# Editing an antibody Fv against the DNA-binding protein Fis

Target, Fis from Gammaproteobacteria: MASLEEMELDKHRETLRQDIDKLVDKYLREIEWSVPDVDEQRARELILAEIEQHVKTLRGGSSLTA

Starting Fv: VH: QVQLLESGGKLVKPGGSLRLSCAASGFTDNNYKQIWIRQAPGKGLEWISYISGFSGQKIYADSLMGRFTISRDNAKNSLYLQMNSLRTEDTAVYYCARYKVPILIGGVLTPLEIHWGQGTLVTVSS VL: DIVMTQSPLSLPVTPGEPASISCRSSQSLLYSNGYNYLEWYLQKPGQSPQLLIYLASNRASGVPDRFSGSGSGTDFTLKISRVEAEDAGVYYCMQRFDPKNTFGGGTKVEIK

Predicted structure:
């Protein structure tokens, strides 16, 4: 049986995914405005790597285990 | 083996509208920036519009005065230019092009890759 | 917008002789990574433009080594060490430093 927290999160999973997509696109556009002729695929991969590393920090900083 | 082919150029009257298409074939990814460039008869090249490969950022030359809209459909490998409120000075050959920028990987600079279409003629005349 | 000014407007050249084309920008094209975002194109009669030089000094694939680009900041030069008949056409510089790219006015190279 799913926990209350899991049941409530289920209501928002699609929106959460969309917000992550928008966050990546936001910073890709910021880089495109600031830097002459950036390679989008490489910039996107760098943004995703930064997000991934920060998520690891947030989970490690809480000392919670999933 | 890659190819870009413009279509839709024709004679239109001032104040009219026209949509140009650029069909791409042989390309294996969407990591290309796409642009429209025009050349009036006997004149030089003029960059007019840009759309990014992923983010969809659009940029226009100020000379267009907001009358043109660039768009793309990646599923159809097509680039479009919607032209409204056409003027005689918009008479030109319109080229589509797409390019990848140089990047430095492991100390080696990759070359700039650019592909041009053959152009399609738009004539704006009474 | 960055204004690109080419000189000369027309350049008659005897086959086998060198040619030099100047391009000046209204702003520096040198980015903090050390690259100058300047390209050179050749448009032969009835054809689409073709890339010759990118990042001010790098030859594009298939471009003969008689073509060389140089310069930095606001002053750039395209040189052809020995002009051949097939080099006739209009040469354009273009800046890619600003997202709103701009071309120079062109230099017509004529073979005498």
């Amino acid at each position: 049986m799913a926990s209350l927290e899991e049941m409530e999160l289920d209501k928002h999973r699609e929106t959460l995914r969309q917000d992550i997509d928008k966050l990546v696109d936001k910073y890709l556009r910021e880089i495109e405005w600031s830097v002459p002729d950036v390679d989008e695929q490489r910039a996107r991969e760098l943004i995703l790597a930064e997000i991934e590393q920060h998520v690891k920090t947030l989970r490690g900083g809480s000392s919670l285990t999933a | 083996q890659v190819q870009l082919l413009e279509s839709g150029g024709k004679l239109v009257k001032p104040g009219g509208s026209l949509r140009l298409s650029c069909a791409a074939s042989g390309f294996t990814d969407n990591n290309y920036k796409q642009i429209w460039i025009r050349q009036a008869p006997g004149k030089g090249l003029e960059w007019i519009s840009y759309i990014s490969g992923f983010s969809g950022q659009k940029i226009y030359a100020d000379s267009l005065m907001g009358r043109f809209t660039i768009s793309r459909d990646n599923a159809k490998n097509s680039l479009y230019l919607q032209m409204n409120s056409l003027r005689t000075e918009d008479t030109a050959v319109y080229y589509c092009a797409r390019y990848k920028v140089p990047i430095l990987i492991g100390g080696v600079l990759t070359p700039l890759e650019i592909h041009w279409g053959q152009g399609t003629l738009v004539t704006v005349s009474s | 917008d960055i204004v690109m000014t080419q000189s000369p407007l027309s350049l008659p050249v005897t086959p086998g002789e060198p040619a030099s084309i100047s391009c000046r920008s209204s702003q520096s094209l040198l980015y903090s990574n050390g690259y100058n975002y300047l390209e050179w194109y050749l448009q032969k009669p009835g054809q689409s433009p073709q890339l010759l030089i990118y990042l001010a000094s790098n030859r594009a694939s298939g471009v003969p080594d008689r073509f060389s680009g140089s310069g930095s900041g606001t002053d750039f030069t395209l040189k052809i060490s020995r002009v051949e008949a097939e080099d006739a056409g209009v040469y354009y510089c273009m800046q890619r430093f600003d997202p709103k790219n701009t071309f120079g006015g062109g230099t017509k190279v004529e073979i005498k």

The site ran from Asp25 to Arg44 of Fis, covering the end of one helix, a loop from Val35 to Asp39, and the start of the next helix. Antibody residues carry H: for the heavy chain or L: for the light chain, and target residues have no prefix. Numbering is sequential along each chain.

Every structure and binding change here was predicted by computer, not observed. Each mutant was compared with the working design, the best one up to that point.

## H:F54L, H:Q57M and H:L104Y

These edits changed CDR-H2 and CDR-H3 of the starting Fv, which had no reliable binding pose from which to read contacts. Their predicted effect was positive, and the mutant became the working design.

H:Leu54 lay against Glu40, Gln41 and Arg44, with a backbone hydrogen bond to Glu40. H:Met57 rested on Arg29, Glu32 and Trp33, while H:Tyr104 made no lasting contact. Flexible, nonpolar methionine can mould to a tryptophan ring and the carbon stems of charged residues, though no edit was tested alone.

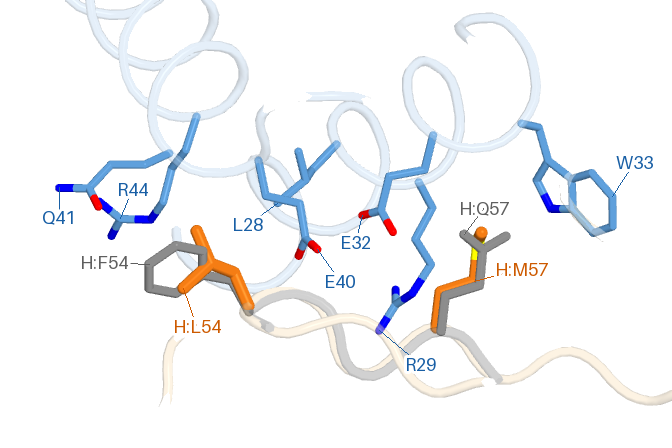
H:F54L and H:Q57M near Arg29, Glu32, Trp33 and Glu40, with old side chains gray, new ones orange and target residues blue. These views use one predicted model apiece and draw its polar contacts as dashes; the discussion ignores those that don't recur across predictions.

## L:Y31L

In CDR-L1, L:Tyr31 lay against Val35 and Pro36. Leucine here was predicted to be deleterious and was dropped. The mutant could not be placed reliably, perhaps because proline favors a flat aromatic partner.

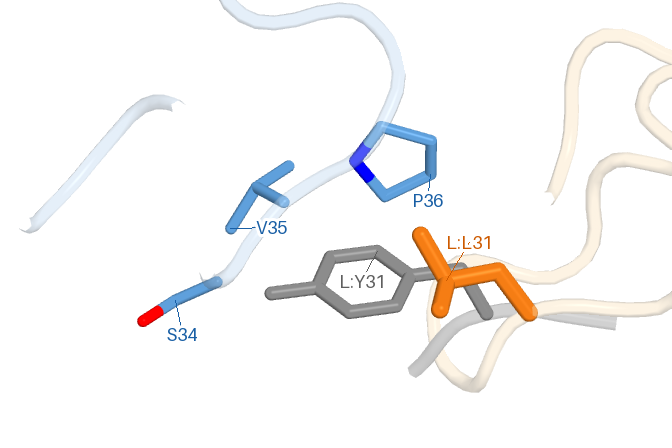
L:Y31L beside Ser34, Val35 and Pro36.

## H:V101L

H:Val101 of CDR-H3 touched Asp37 and Asp39. Swapping it for leucine was expected to hurt, so valine stayed. The pose became uncertain, suggesting that shape mattered here as well as hydrophobicity.

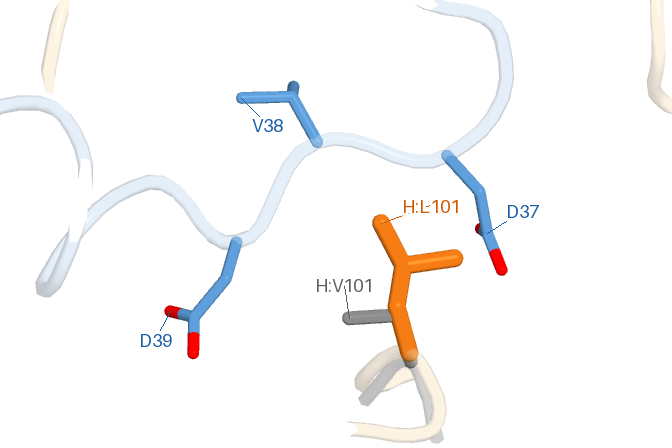
H:V101L beside Asp37, Val38 and Asp39.

## H:G53A, H:G56N, L:Y31F and L:F97I

H:Gly53 hydrogen-bonded to Glu40 through its backbone, and H:Gly56 had no regular partner. L:Tyr31 met Val35 and Pro36, and L:Phe97 also met Pro36. The combination was predicted to be advantageous and was carried forward.

H:Ala53 kept the backbone bond and added packing against Glu40. H:Asn56 touched Leu28 and hydrogen-bonded to Arg29 and Glu32, although H:Ser55 lost its hold on Leu28 and Glu32. L:Phe31 stayed on Pro36, which L:Ile97 only grazed. The larger CDR-H2 residues may have filled gaps, and the ring at L:31 seemed to manage without its hydroxyl.

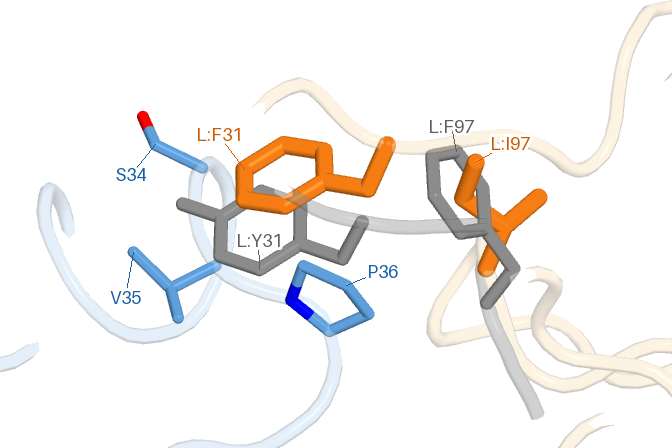
L:Y31F and L:F97I near Val35 and Pro36.

## L:Y35K

L:Tyr35 in CDR-L1 had no persistent contact with Fis. The lysine mutant was superior by the score and became the working design.

Lysine found no partner either. Elsewhere, H:Tyr104 gained a backbone hydrogen bond to Arg42 as H:Ile105 left it. Long-range attraction to the acidic site is conceivable, but the contacts did not explain the result.

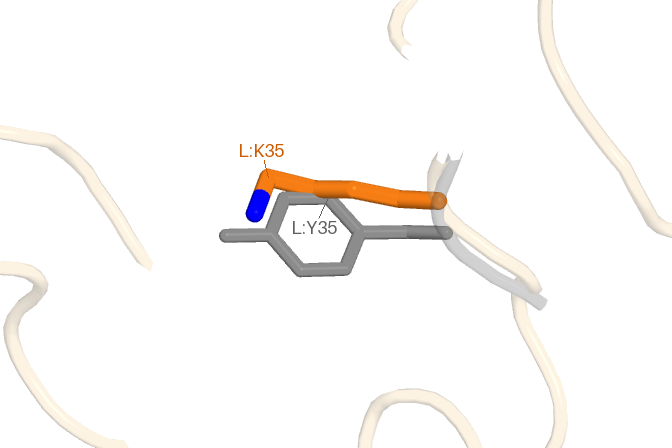
L:Y35K, with no target residue near enough to draw.

## H:S52G, L:P99L and L:N101H

H:Ser52 sat against Glu40, L:Pro99 touched Trp33, and L:Asn101 had no stable partner. Together, the edits were expected to help, and they were kept.

The new residues made little or no contact. However, H:Lys33 gained a salt bridge to Glu32, and H:Asn31 hydrogen-bonded to Asp39 and the Gln41 backbone, while H:Tyr50 lost its bond to Glu40. Removing the serine side chain may have let these neighbors settle, though the light-chain edits could also have contributed.

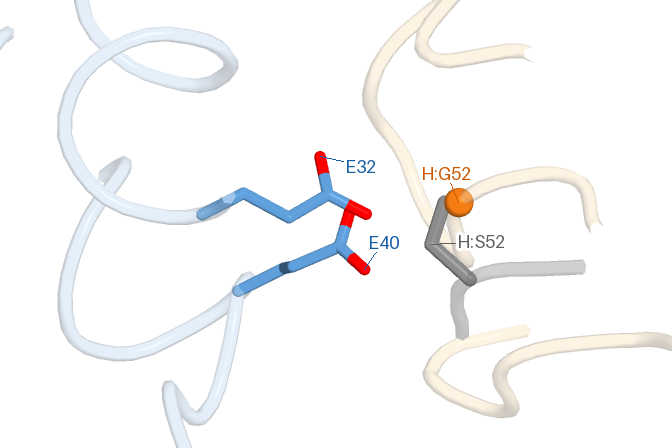
H:S52G near Glu32 and Glu40.

## H:L54N, H:S55I, H:N56S and L:Y37E

H:Leu54 contacted Glu40 and Gln41, H:Ser55 touched Leu28 and hydrogen-bonded to Glu32 and Glu40, and the H:Asn56 backbone now bonded to Asp25. L:Tyr37 covered Pro36 and Asp37, hydrogen-bonding to the latter. This set was predicted to be severely damaging and was discarded.

No dependable pose remained. Isoleucine lacks serine's hydroxyl, and glutamate at L:37 would face the like-charged Asp37, so either could have contributed.

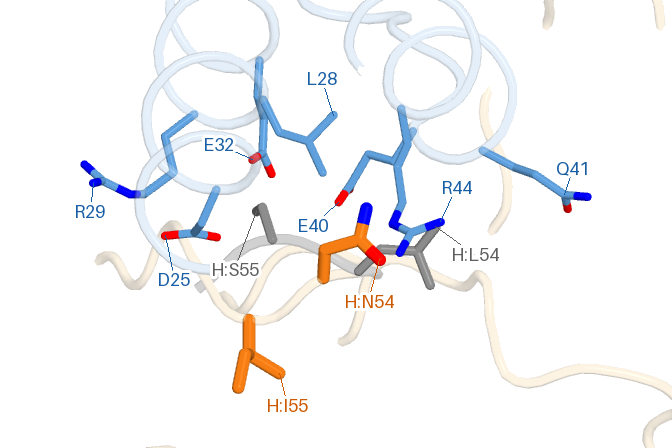
H:L54N and H:S55I laid onto the earlier design's pose, near Leu28, Glu32, Glu40 and Gln41.

## H:Y50N, H:P102V and H:Y104T

H:Tyr50 leaned on Glu32 and hydrogen-bonded to it. H:Pro102 brushed Asp37, and H:Tyr104 brushed Arg42. The predicted effect was strongly negative, leaving the working design unchanged.

H:Asn50 and H:Thr104 made no sustained contact, and H:Val102 remained marginal. H:Lys33 lost its bond to the Val38 backbone, and H:Ile103 left Arg42. Asparagine was probably too short to replace tyrosine, and losing proline may have loosened CDR-H3.

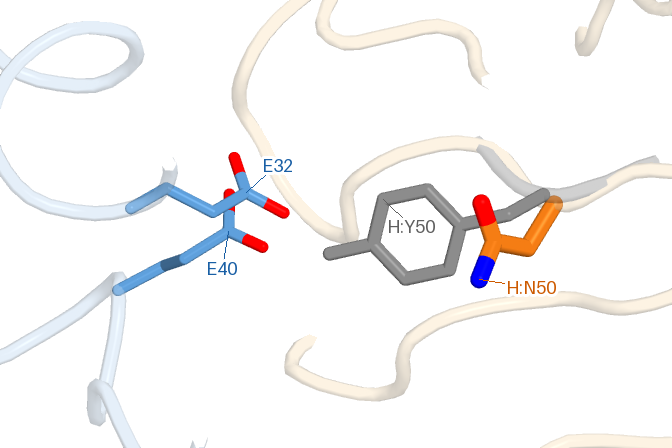
H:Y50N near Glu32 and Glu40.

## H:Y50K, H:A53N and H:M57Y

H:Tyr50 engaged Glu32, H:Ala53 engaged Glu40, and H:Met57 spanned Arg29, Glu32 and Trp33. This mutant was far inferior by the score and was set aside.

Despite its charge, H:Lys50 did not pair with Glu32. H:Asn53 kept only the backbone bond, and H:Tyr57 missed Trp33. The H:Lys33 bridge to Glu40 and the H:Ser55 bond to Glu32 also disappeared. Opposite charge apparently could not stand in for tyrosine's geometry.

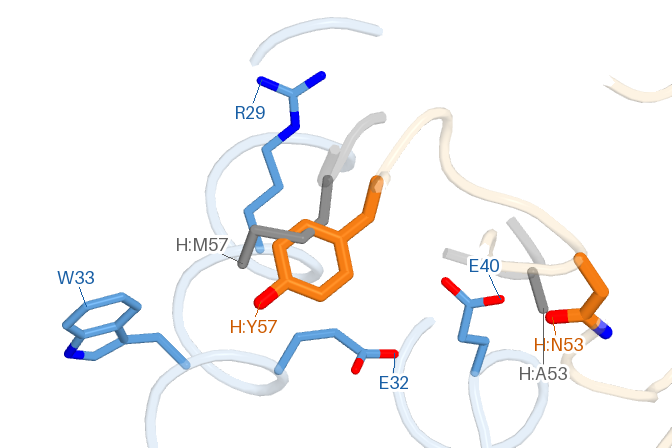
H:M57Y and H:A53N near Arg29, Glu32, Trp33 and Glu40.

## H:N31D, H:N56S and L:L99K

H:Asn31 bonded to Asp39 and the Gln41 backbone, H:Asn56 bonded to Asp25, and L:Leu99 skimmed Glu32 and Pro36. The edits were expected to hurt and were not adopted.

H:Ser56 bonded to Asp25 and touched Leu28, and L:Lys99 bonded to the backbones of Glu32 and Val35. But H:Asp31 put a negative charge beside Asp39, and H:Lys33 lost its bridge to Glu32. These costs plausibly outweighed the new bonds.

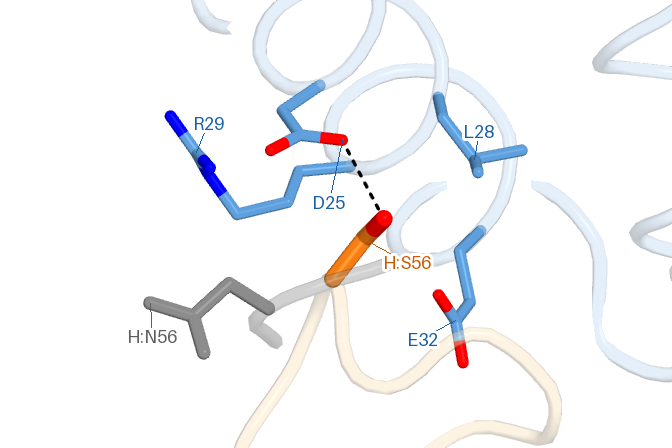
H:N56S near Asp25, Leu28, Arg29 and Glu32.

## H:G52V

H:Gly52 made only glancing contact with Glu32 and Glu40. Valine was predicted to be highly deleterious, and glycine stayed.

H:Val52 pressed against both glutamates, but H:Lys33 lost its bridge to Glu40, H:Tyr50 its packing against Glu32, and H:Ser55 its bond to Glu32. The branched side chain probably crowded this polar network, showing how added contact can displace more useful interactions.

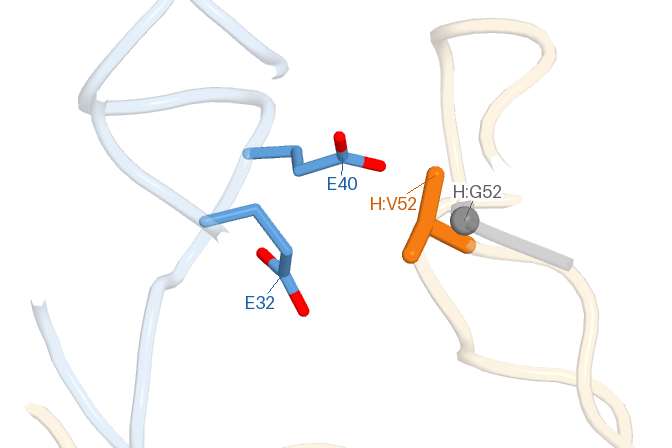
H:G52V beside Glu32 and Glu40.

## H:P102G, L:Y37W and L:L55Y

H:Pro102 and the CDR-L2 residue L:Leu55 lay at the fringe of Asp37, while L:Tyr37 bonded to it and covered Pro36. The predicted effect was negative, so none of the edits was kept.

L:Trp37 preserved the packing but not the hydrogen bond, although L:Tyr55 formed its own with Asp37. H:Gly102 lost contact, and H:Ile103 again left Arg42. Both mutants lacking H:Pro102 showed that loss, suggesting that proline held the loop in shape.

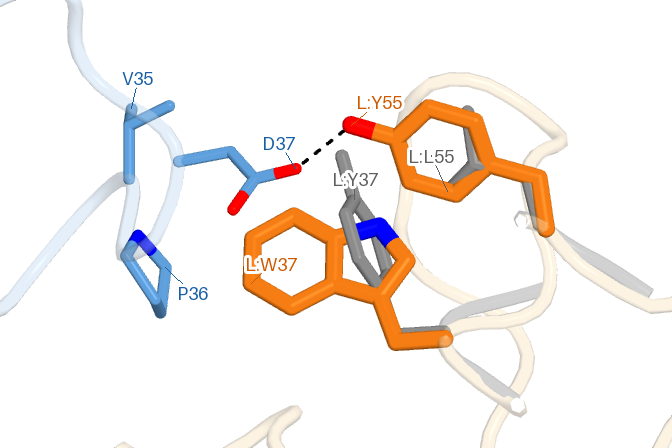
L:Y37W and L:L55Y near Val35, Pro36 and Asp37.

## H:M57Q, H:V101P and L:H101L

H:Met57 rested on Arg29, Glu32 and Trp33, H:Val101 touched Asp37, and L:His101 had no consistent partner. The mutant was inferior by the score and was dropped.

H:Gln57 bonded to the Arg29 backbone but gave up Trp33, which L:Leu99 picked up. H:Pro101 still touched Asp37, and L:Leu101 remained unengaged. Glutamine may have suited the tryptophan less well than methionine did, but its effect was not isolated.

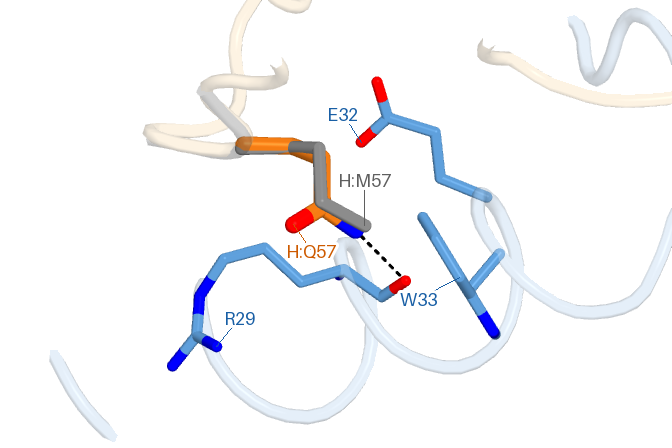
H:M57Q beside Arg29, Glu32 and Trp33.

## L:Y37H

L:Tyr37 lay over Pro36 and hydrogen-bonded to Asp37. Histidine alone was predicted to be very damaging and was rejected. The pose could no longer be assigned with confidence. The smaller ring probably could not both cover the proline and reach the carboxylate.

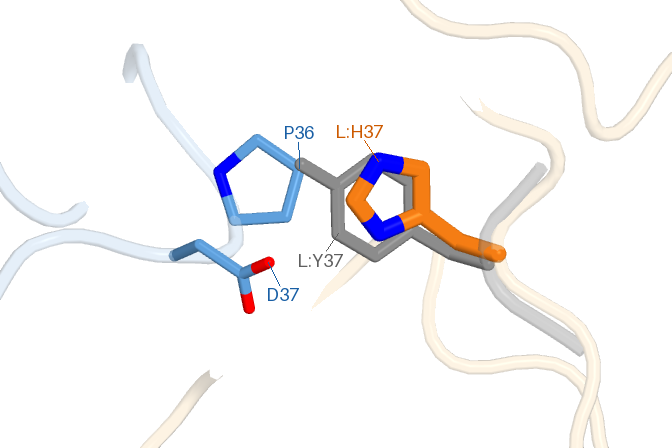
L:Y37H laid onto the earlier design's pose, near Pro36 and Asp37.

## H:K33L, H:V101L and L:Y37F

H:Lys33 bridged Glu32 and Glu40, touched Val38 and bonded to its backbone. H:Val101 and L:Tyr37 both met Asp37. These edits were expected to hurt greatly and were discarded.

No trustworthy pose emerged. The set removed a positive charge and a hydroxyl that had faced acidic residues, a likely cost, and included H:V101L, which had scored worse on its own earlier.

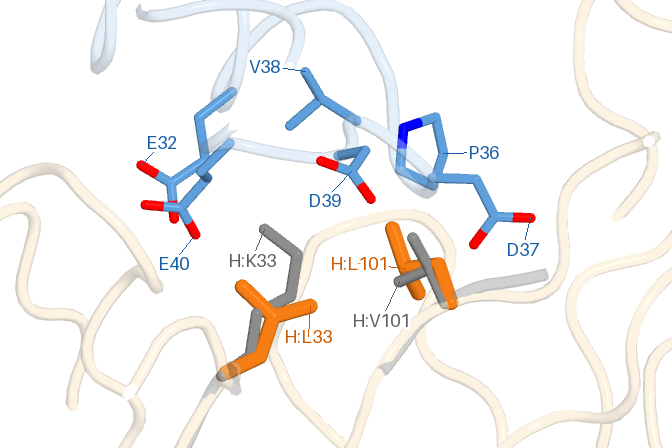
H:V101L and H:K33L laid onto the earlier design's pose, near Glu32, Asp37, Val38 and Glu40.

## H:G52S, H:V101R, L:L55H and L:L99N

H:Gly52 was just within reach of Glu32 and Glu40. H:Val101 touched Asp37, L:Leu55 grazed it, and L:Leu99 skimmed Glu32 and Pro36. The predicted effect was sharply negative, and the working design stood.

H:Arg101 touched Asp37 without forming a salt bridge, L:His55 lost contact, and L:Asn99 stayed peripheral. H:Ser52 met Glu40, while H:Lys33 and H:Tyr50 lost their bonds to Glu32. A side chain at H:52 may again have disturbed its neighbors.

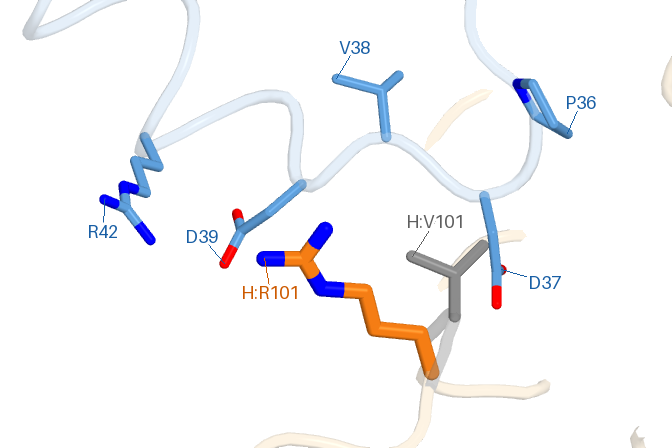
H:V101R near Asp37, Asp39 and Arg42.

## The resulting design

The best design overall was the mutant that added H:S52G, L:P99L and L:N101H. It also carried H:G53A, H:F54L, H:G56N, H:Q57M, H:L104Y, L:Y31F, L:Y35K and L:F97I. It was far superior to the start by the score, with a confidently predicted interface.

Final Fv: VH: QVQLLESGGKLVKPGGSLRLSCAASGFTDNNYKQIWIRQAPGKGLEWISYIGALSNMKIYADSLMGRFTISRDNAKNSLYLQMNSLRTEDTAVYYCARYKVPIYIGGVLTPLEIHWGQGTLVTVSS VL: DIVMTQSPLSLPVTPGEPASISCRSSQSLLFSNGKNYLEWYLQKPGQSPQLLIYLASNRASGVPDRFSGSGSGTDFTLKISRVEAEDAGVYYCMQRIDLKHTFGGGTKVEIK

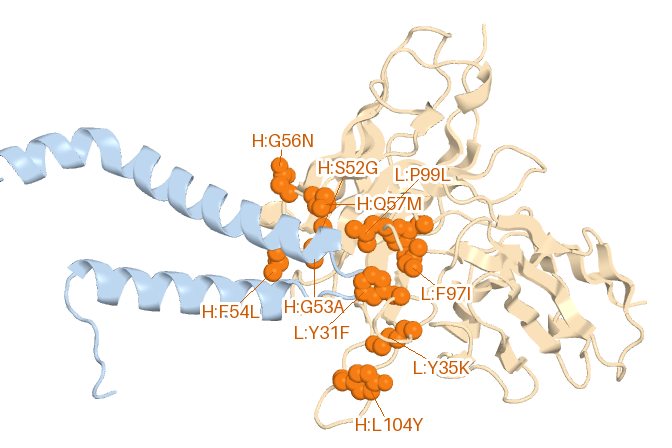
The whole final complex, with Fis pale blue, the Fv pale orange and side chains that differ from the start as orange spheres.

## What Fis wants from a binder

The predictions favored well-placed partners for the acidic residues. Glu32 and Glu40 were served by the positive charge of H:Lys33, the hydroxyls of H:Tyr50 and H:Ser55, and the backbone of H:Ala53 and H:Leu54, with H:Gly52 leaving room. Asp37 paired with L:Tyr37 and formed a salt bridge with L:Arg96, which was never edited. Neutral H:Asn31 suited Asp39, and the H:Asn56 backbone reached Asp25.

Around these bonds, the predictions favored aromatic rings at L:31 and L:37 over Pro36, methionine at H:57 against Trp33, compact valine at H:101 beside Asp37, and H:Ile103 against Asp39 and Arg42.

The clearest things to avoid were bulk at H:52, histidine at L:37, and leucine at L:31 or H:101. Grouped edits also argued, less firmly, against acids facing Asp37 or Asp39 and against replacing H:Lys33, H:Tyr50 or H:Pro102.